The target is the tail assembly chaperone from Caulobacter.

Target sequence: MTKNMLDRDPSFYDEVAASDKPYQLAILNADGTEDGLVLDILGSQSEVVQMEVNRLVNDRRKRKAQAAAVAKGEPLDFTPVEDDISFGHRLTAVRVVGWNLKAPFSAEAAYRLVSRSARISEQVTAASNDLGNFTSASSES

Starting minibinder: SRPVRLSELSEENQESLERVAARAMSPEDRRRLQDSFDNGDPQTGRLLVEIYDGLLAAGVLIQREMIALRAVIQEFARLQ

Predicted structure:
């Protein structure tokens, strides 16, 4: 009696590689209709995204450690709330790698976009965290 | 420093913490935090900061919630 054997290469399950391929996210208006803006999004498991997230997190930890050394390590948040808001927007922005706007794309332009539009920022985060957006694209391309 | 019970926080901060915990925290983090308060763990303040940092890094906190959790952490530190 033999167990069922699946004819797949282990690389079929490489979700890091799948998440490195941009997904074209059609941005929705508040009423659920398409706005026309399309963003190229990397998945949250992407090696590129993980590296950028790690850099942002480590930089924040270093700033907090420096501030805590002055305050002798009390459990007090020494980071202004505005810096934590900006940090959140940068975490979202690193997932965006392109767009269909005529304006030139850049990482800083993506940051400005997500920092000025919660509607867009929330859609980017949701799409990046939905692995299905990345694994389905790998079946045809 | 001394153990600080959840009931020693202001009513506003207790309610804010409960609301953020219900919306944004995983069941595991809620359980860890509840146990830490219940046991009078002297490291509860550090756990609060750890959970705040984790939620912030995950991008799940809105601005009002960041302010609320920061206020809870500050009150806890003051009481301890």

All structures and binding effects described here are computed predictions, not laboratory measurements.

## Mutant 1: Asp53Gln and Arg70His

Swapping Asp53Gln and Arg70His into the binder leaves predicted affinity about the same. Asp53's salt bridges to target Arg60 and Lys64 become hydrogen bonds. His70 gives up the bridges to target Asp77 and Asp84, but keeps the Thr79 backbone hydrogen bond and Val81 contact, and adds Phe78. New contacts elsewhere, with target Asn129 and Ile85, may help compensate. The starting design remains the incumbent.

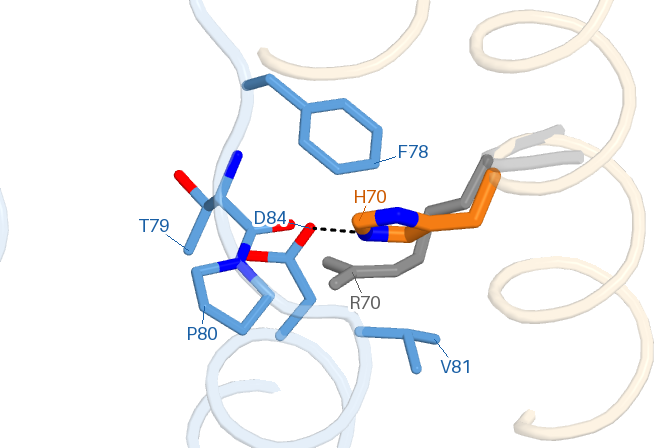
Arg70His, with the old binder overlaid on the new pose: old side chain gray, new one orange, and target residues including Phe78, Thr79 and Val81 blue. In every panel, a dashed line is a polar contact in that particular model; some don't hold up in repeat predictions, and the text doesn't count them.

## Mutant 2: Leu56Ser

Leu56Ser is predicted to be severely damaging. The leucine, on binder helix 3, lies against target Arg60, Asp84 and Phe87, and with serine no reliable complex emerges. A small polar side chain probably cannot replace that hydrophobic packing.

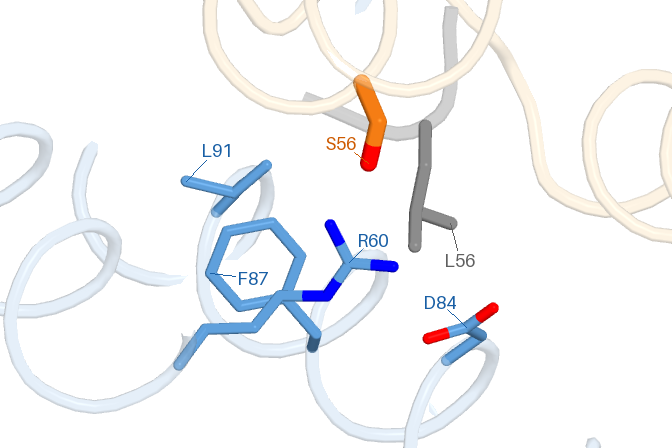
Leu56Ser beside target Arg60, Asp84, Phe87 and Leu91.

## Mutant 3: Leu56Lys and Ile67Tyr

With Leu56Lys and Ile67Tyr, predicted affinity falls sharply. The binder has no convincing placement. Ile67 only grazes target Val81 in the incumbent, so the likelier culprit is Lys56, which would put positive charge beside target Arg60, though the pair does not isolate it.

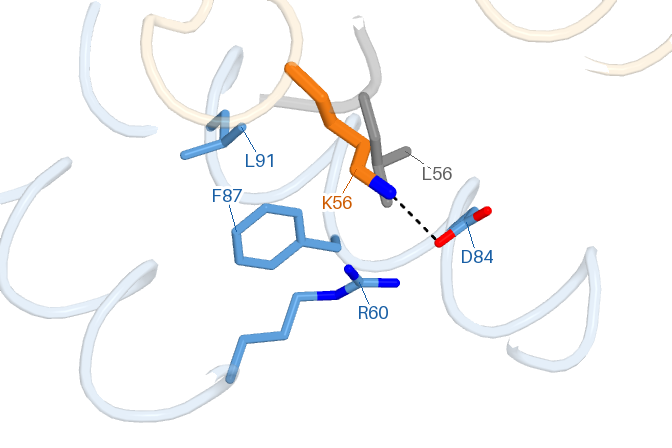
Leu56Lys with target Arg60, Asp84, Phe87 and Leu91.

## Mutant 4: Val49Met and Arg70Asn

Val49Met with Arg70Asn is predicted to be tolerated, without displacing the incumbent. Val49 hardly reaches target Lys64, whereas methionine rests on target Leu76 and Asp77. Asn70 retains only the contact with target Val81. Extra packing, including binder Ile67 against target Ile85, may offset the lost polar interactions.

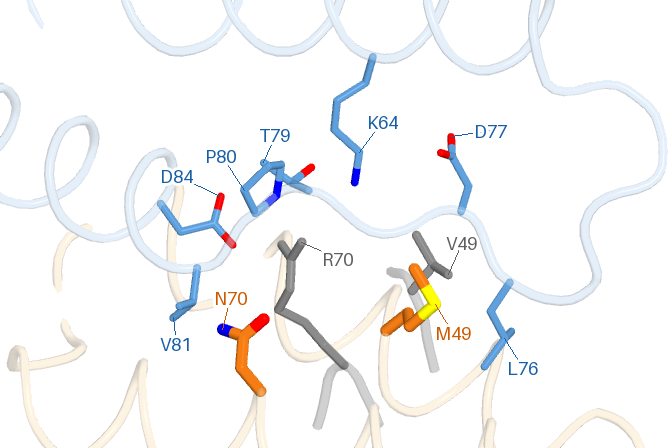
Arg70Asn and Val49Met among target residues including Leu76, Asp77, Val81 and Asp84.

## Mutant 5: Met66Ile and Arg70Glu

The mutant combining Met66Ile and Arg70Glu is predicted to bind far more weakly. In the incumbent, Met66 sits against target Asp84 and Ile85 while Arg70 pairs with target Asp77 and Asp84. Glutamate would face those two acids, so repulsion plausibly explains why no dependable complex is modelled.

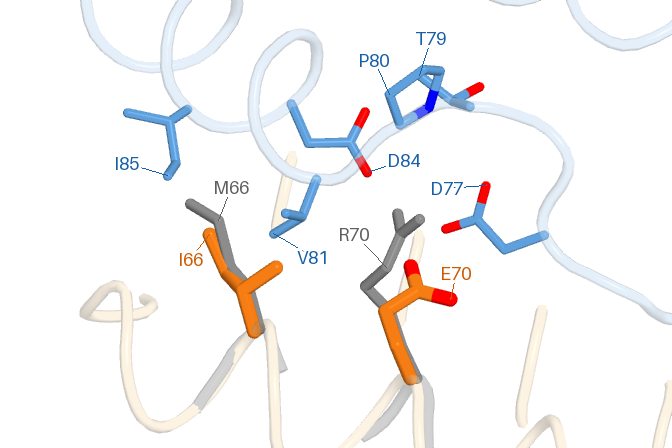
Arg70Glu and Met66Ile, overlaid on the earlier design's pose, near target Asp77, Asp84 and Ile85.

## Mutant 6: Arg70Lys

Predicted affinity rises greatly with Arg70Lys, which becomes the incumbent. From helix 4, lysine does what arginine did: it forms salt bridges with target Asp77 and Asp84, hydrogen-bonds to the Thr79 backbone and leans on Val81. Binder Ile67 gains contact with target Ile85, but it also does so in mutants 1 and 4. The contacts therefore do not explain the size of the gain.

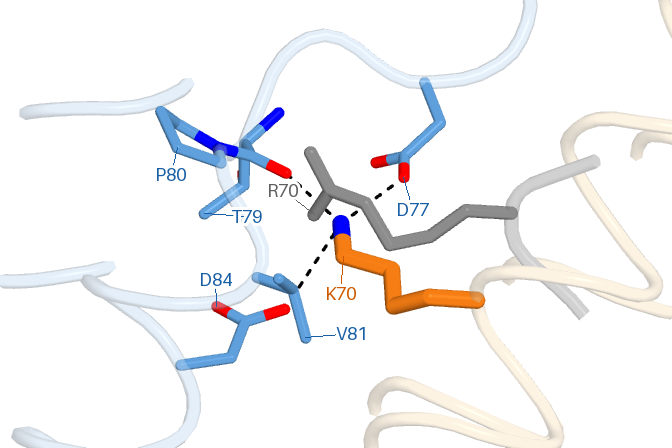
Arg70Lys with target Asp77, Thr79, Val81 and Asp84.

## Mutant 7: Arg46Lys

Arg46Lys makes little difference to predicted affinity and is not kept. On helix 3, arginine just brushes target Glu74 and Leu76, and lysine brushes only Leu76. The swap preserves charge at a position that seems peripheral.

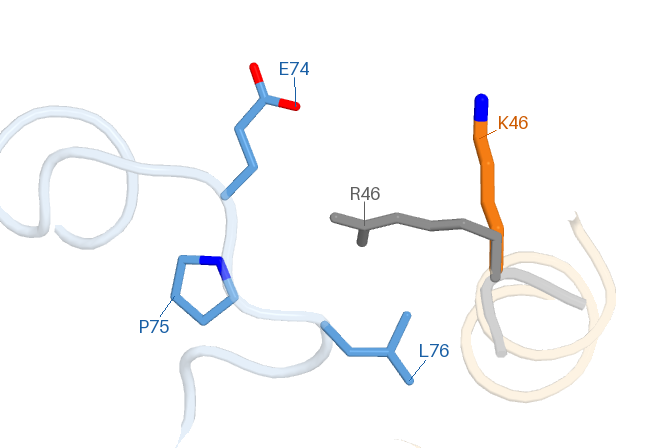
Arg46Lys near target Glu74, Pro75 and Leu76.

## Mutant 8: Arg46Trp and Met66Trp

Together, Arg46Trp and Met66Trp are predicted to be very damaging. No credible bound arrangement remains. Arg46 makes only glancing contact, but Met66 lies directly against target Ile85, where a rigid indole may not fit. Either tryptophan could still contribute.

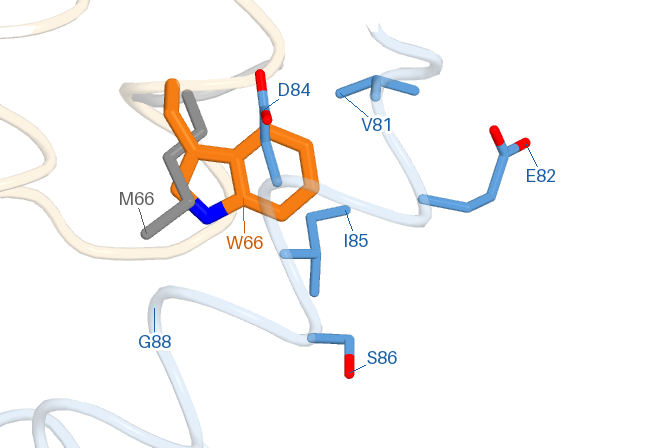
Met66Trp, overlaid on the earlier design's pose, near target Val81, Asp84, Ile85 and Gly88.

## Mutant 9: Ala57Glu

Ala57Glu is predicted to bind more tightly, and joins Lys70 in the incumbent. Alanine on helix 3 touches only target Val57. Glutamate keeps that contact, extends along target Arg61 and Phe87, and forms salt bridges with Arg60 and Arg61. Both its reach and its charge appear to suit this basic patch.

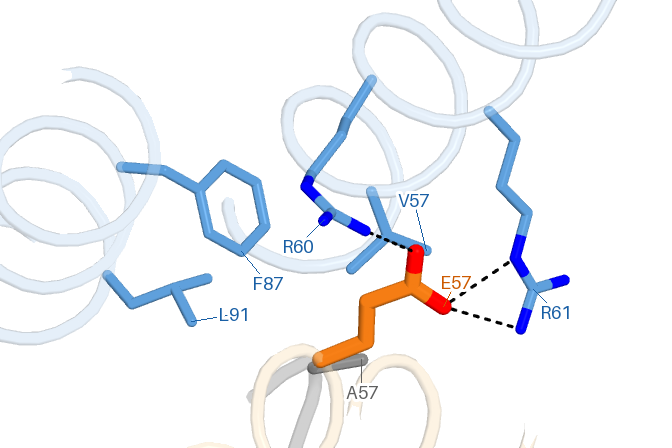
Ala57Glu with target Val57, Arg60, Arg61 and Phe87.

## Mutant 10: Leu56Lys and Glu57Ala

Predicted affinity decreases steeply with Leu56Lys and Glu57Ala. The binder cannot be placed with any certainty. Alanine cannot bridge to target Arg60 and Arg61, and lysine replaces the leucine beside target Phe87. Earlier incumbents dock with Ala57, so suspicion again falls mainly on Lys56.

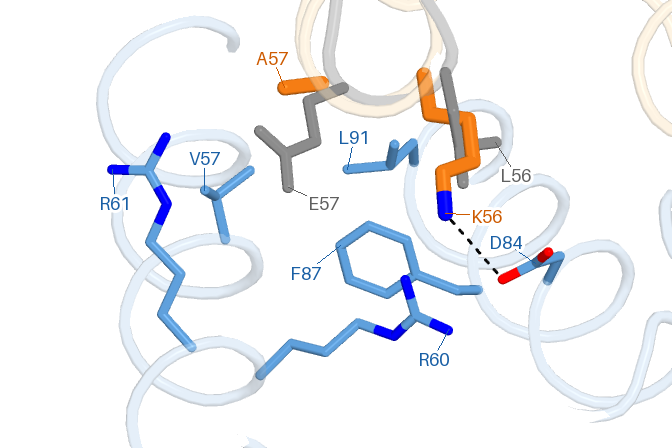
Glu57Ala and Leu56Lys near target Val57, Arg60, Arg61, Asp84 and Phe87.

## Mutant 11: Val49Met

On its own, Val49Met leaves predicted binding essentially level, so valine stays. In this incumbent Val49 already meets target Leu76. Methionine adds target Asp77, and binder Gln63 gains a hydrogen bond to target His89, yet the extra contacts bring no evident benefit.

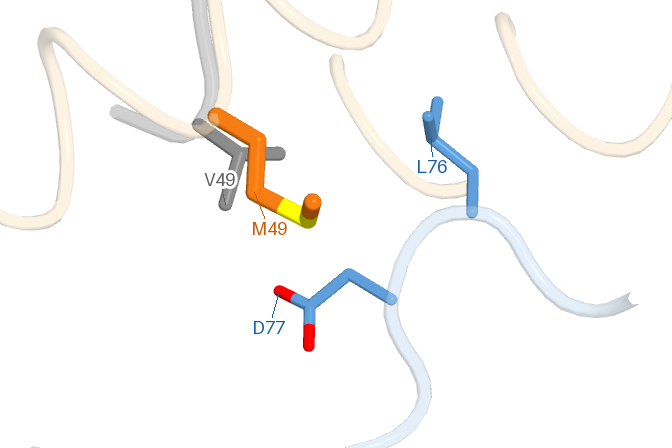
Val49Met beside target Leu76 and Asp77.

## Mutant 12: Gly45Asn and Ile62Val

Gly45Asn plus Ile62Val is predicted to be tolerated, and the incumbent stands. Gly45 skims target Leu76, while asparagine finds no consistent partner. In the binder's loop, Val62 touches target Glu122, where isoleucine had no lasting contact. Binder Ile73 meanwhile leaves target Leu76, so these small changes may cancel.

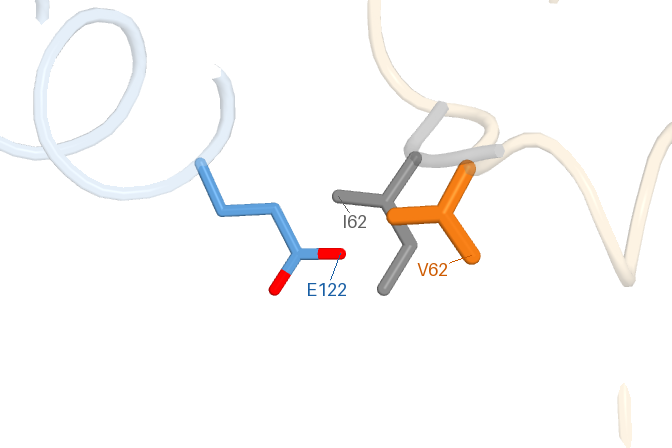
Ile62Val next to target Glu122.

## Mutant 13: Phe76Asp

Predicted affinity holds steady with Phe76Asp, which is not carried forward. Binder Phe76 on helix 4 scarcely meets target Leu76, and aspartate has no stable contact. Binder Val49 and Ile73 also lose that leucine, while Gln63 hydrogen-bonds to target His89. Packing around target Leu76 looks fairly dispensable.

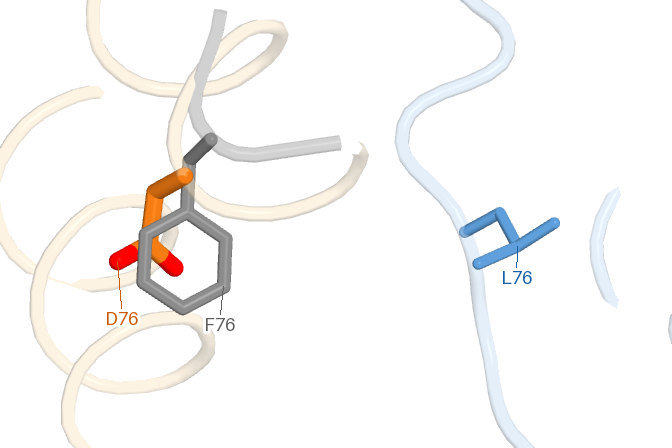
The binder's Phe76Asp swap beside target Leu76.

## Mutant 14: Gly45Pro and Ile67Tyr

The Gly45Pro and Ile67Tyr mutant is predicted to bind about as well as the incumbent, which stays. Proline settles against target Leu76, and tyrosine keeps Ile67's contact with target Ile85 while adding Val81. That Tyr67 is accommodated here strengthens the case against Lys56 in mutant 3.

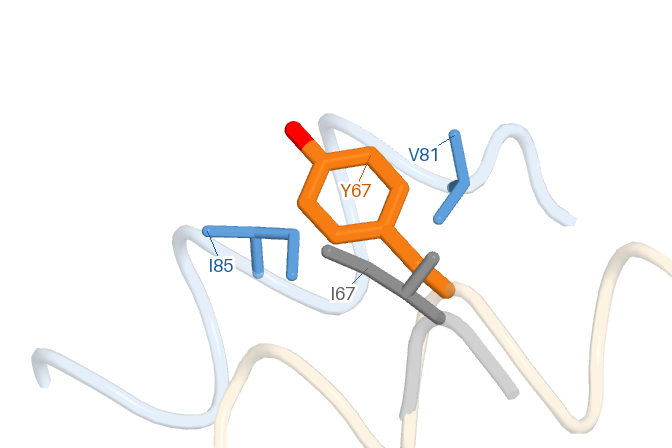
Ile67Tyr with target Val81 and Ile85.

## Mutant 15: Tyr52Arg and Glu57Trp

With Tyr52Arg and Glu57Trp, the design is predicted to bind far worse. No trustworthy complex is obtained. The swaps remove a tyrosine that hydrogen-bonds to and rests against target Asp84, along with the acid that pairs with target Arg60 and Arg61. Lost interactions, added positive charge or tryptophan's bulk could each be responsible.

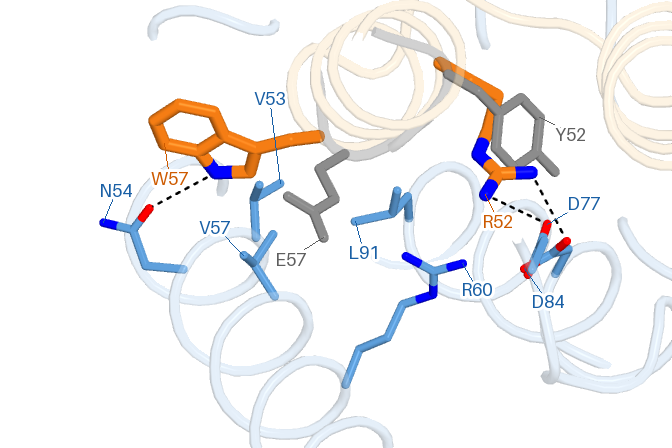
Glu57Trp and Tyr52Arg among target residues including Val57, Arg60, Asp77 and Asp84.

## Mutant 16: Asp53Glu and Met66Ile

Asp53Glu with Met66Ile is predicted to be advantageous, and both enter the incumbent. Glu53 preserves the salt bridges to target Arg60 and Lys64 with a longer side chain. Ile66 contacts target Asp84 as well as Ile85, whereas methionine in the preceding incumbent meets only Ile85.

Elsewhere, binder Gln63 gains the hydrogen bond to target His89, while Glu57 loses its bridge to target Arg60 and its packing against Arg61 and Phe87. Neither swap can take sole credit, but Ile66's presence here points to Glu70 as the problem in mutant 5.

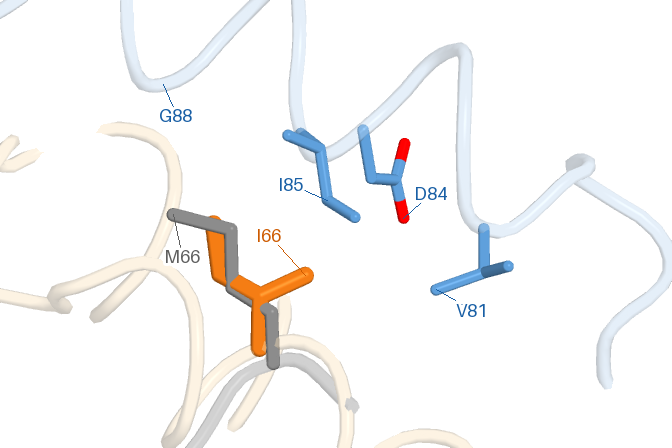
Met66Ile with target Val81, Asp84, Ile85 and Gly88.

## Mutant 17: Ala77Arg

Ala77Arg produces no clear change in predicted affinity, so alanine is retained. At this helix 4 position, alanine touches target Leu76, while arginine lies against target Pro75 and Asp77 without forming a salt bridge. It seems to trade one peripheral contact for another.

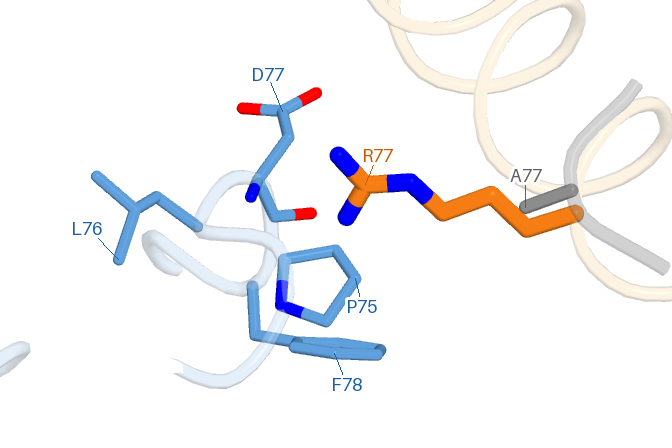
The binder's Ala77Arg swap near target Pro75, Leu76, Asp77 and Phe78.

## The resulting design

The best design overall is mutant 16, which differs from the start by Asp53Glu, Ala57Glu, Met66Ile and Arg70Lys. It is predicted to bind far better than the start, with a confidently modelled interface.

Final sequence: SRPVRLSELSEENQESLERVAARAMSPEDRRRLQDSFDNGDPQTGRLLVEIYEGLLEAGVLIQREIIALKAVIQEFARLQ

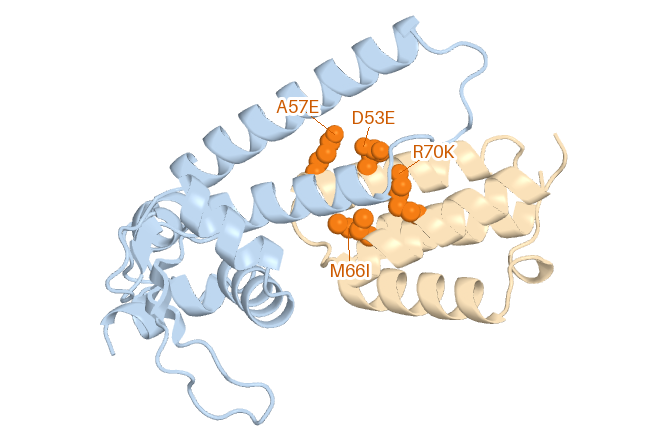
The whole final complex, with the target pale blue, the binder pale orange and side chains that differ from the start as orange spheres.

The predictions favor a binder that matches two oppositely charged patches. Helix 3 should present acids to the basic one, with Glu53 facing target Arg60 and Lys64 and Glu57 facing target Arg61. For the acidic patch, target Asp77 and Asp84, lysine is the preferred residue at binder position 70, well ahead of arginine. Binder Tyr52 adds a hydrogen bond to Asp84 and is best retained.

They also favor medium-sized hydrophobic side chains: Leu56 against target Asp84 and Phe87, and Ile66, as paired with Glu53, against target Asp84 and Ile85. Binder Gln63 and Ile67 also cover Ile85, and Arg64 pairs with target Glu122, although positions 63 and 64 are untested. The swaps tried around target Leu76, at binder positions 45, 46, 49, 76 and 77, offer no predicted gain.

The changes to avoid are serine at binder position 56 and, judging from paired swaps, lysine at 56, an acid at 70, tryptophan at 66, and Arg52 together with Trp57.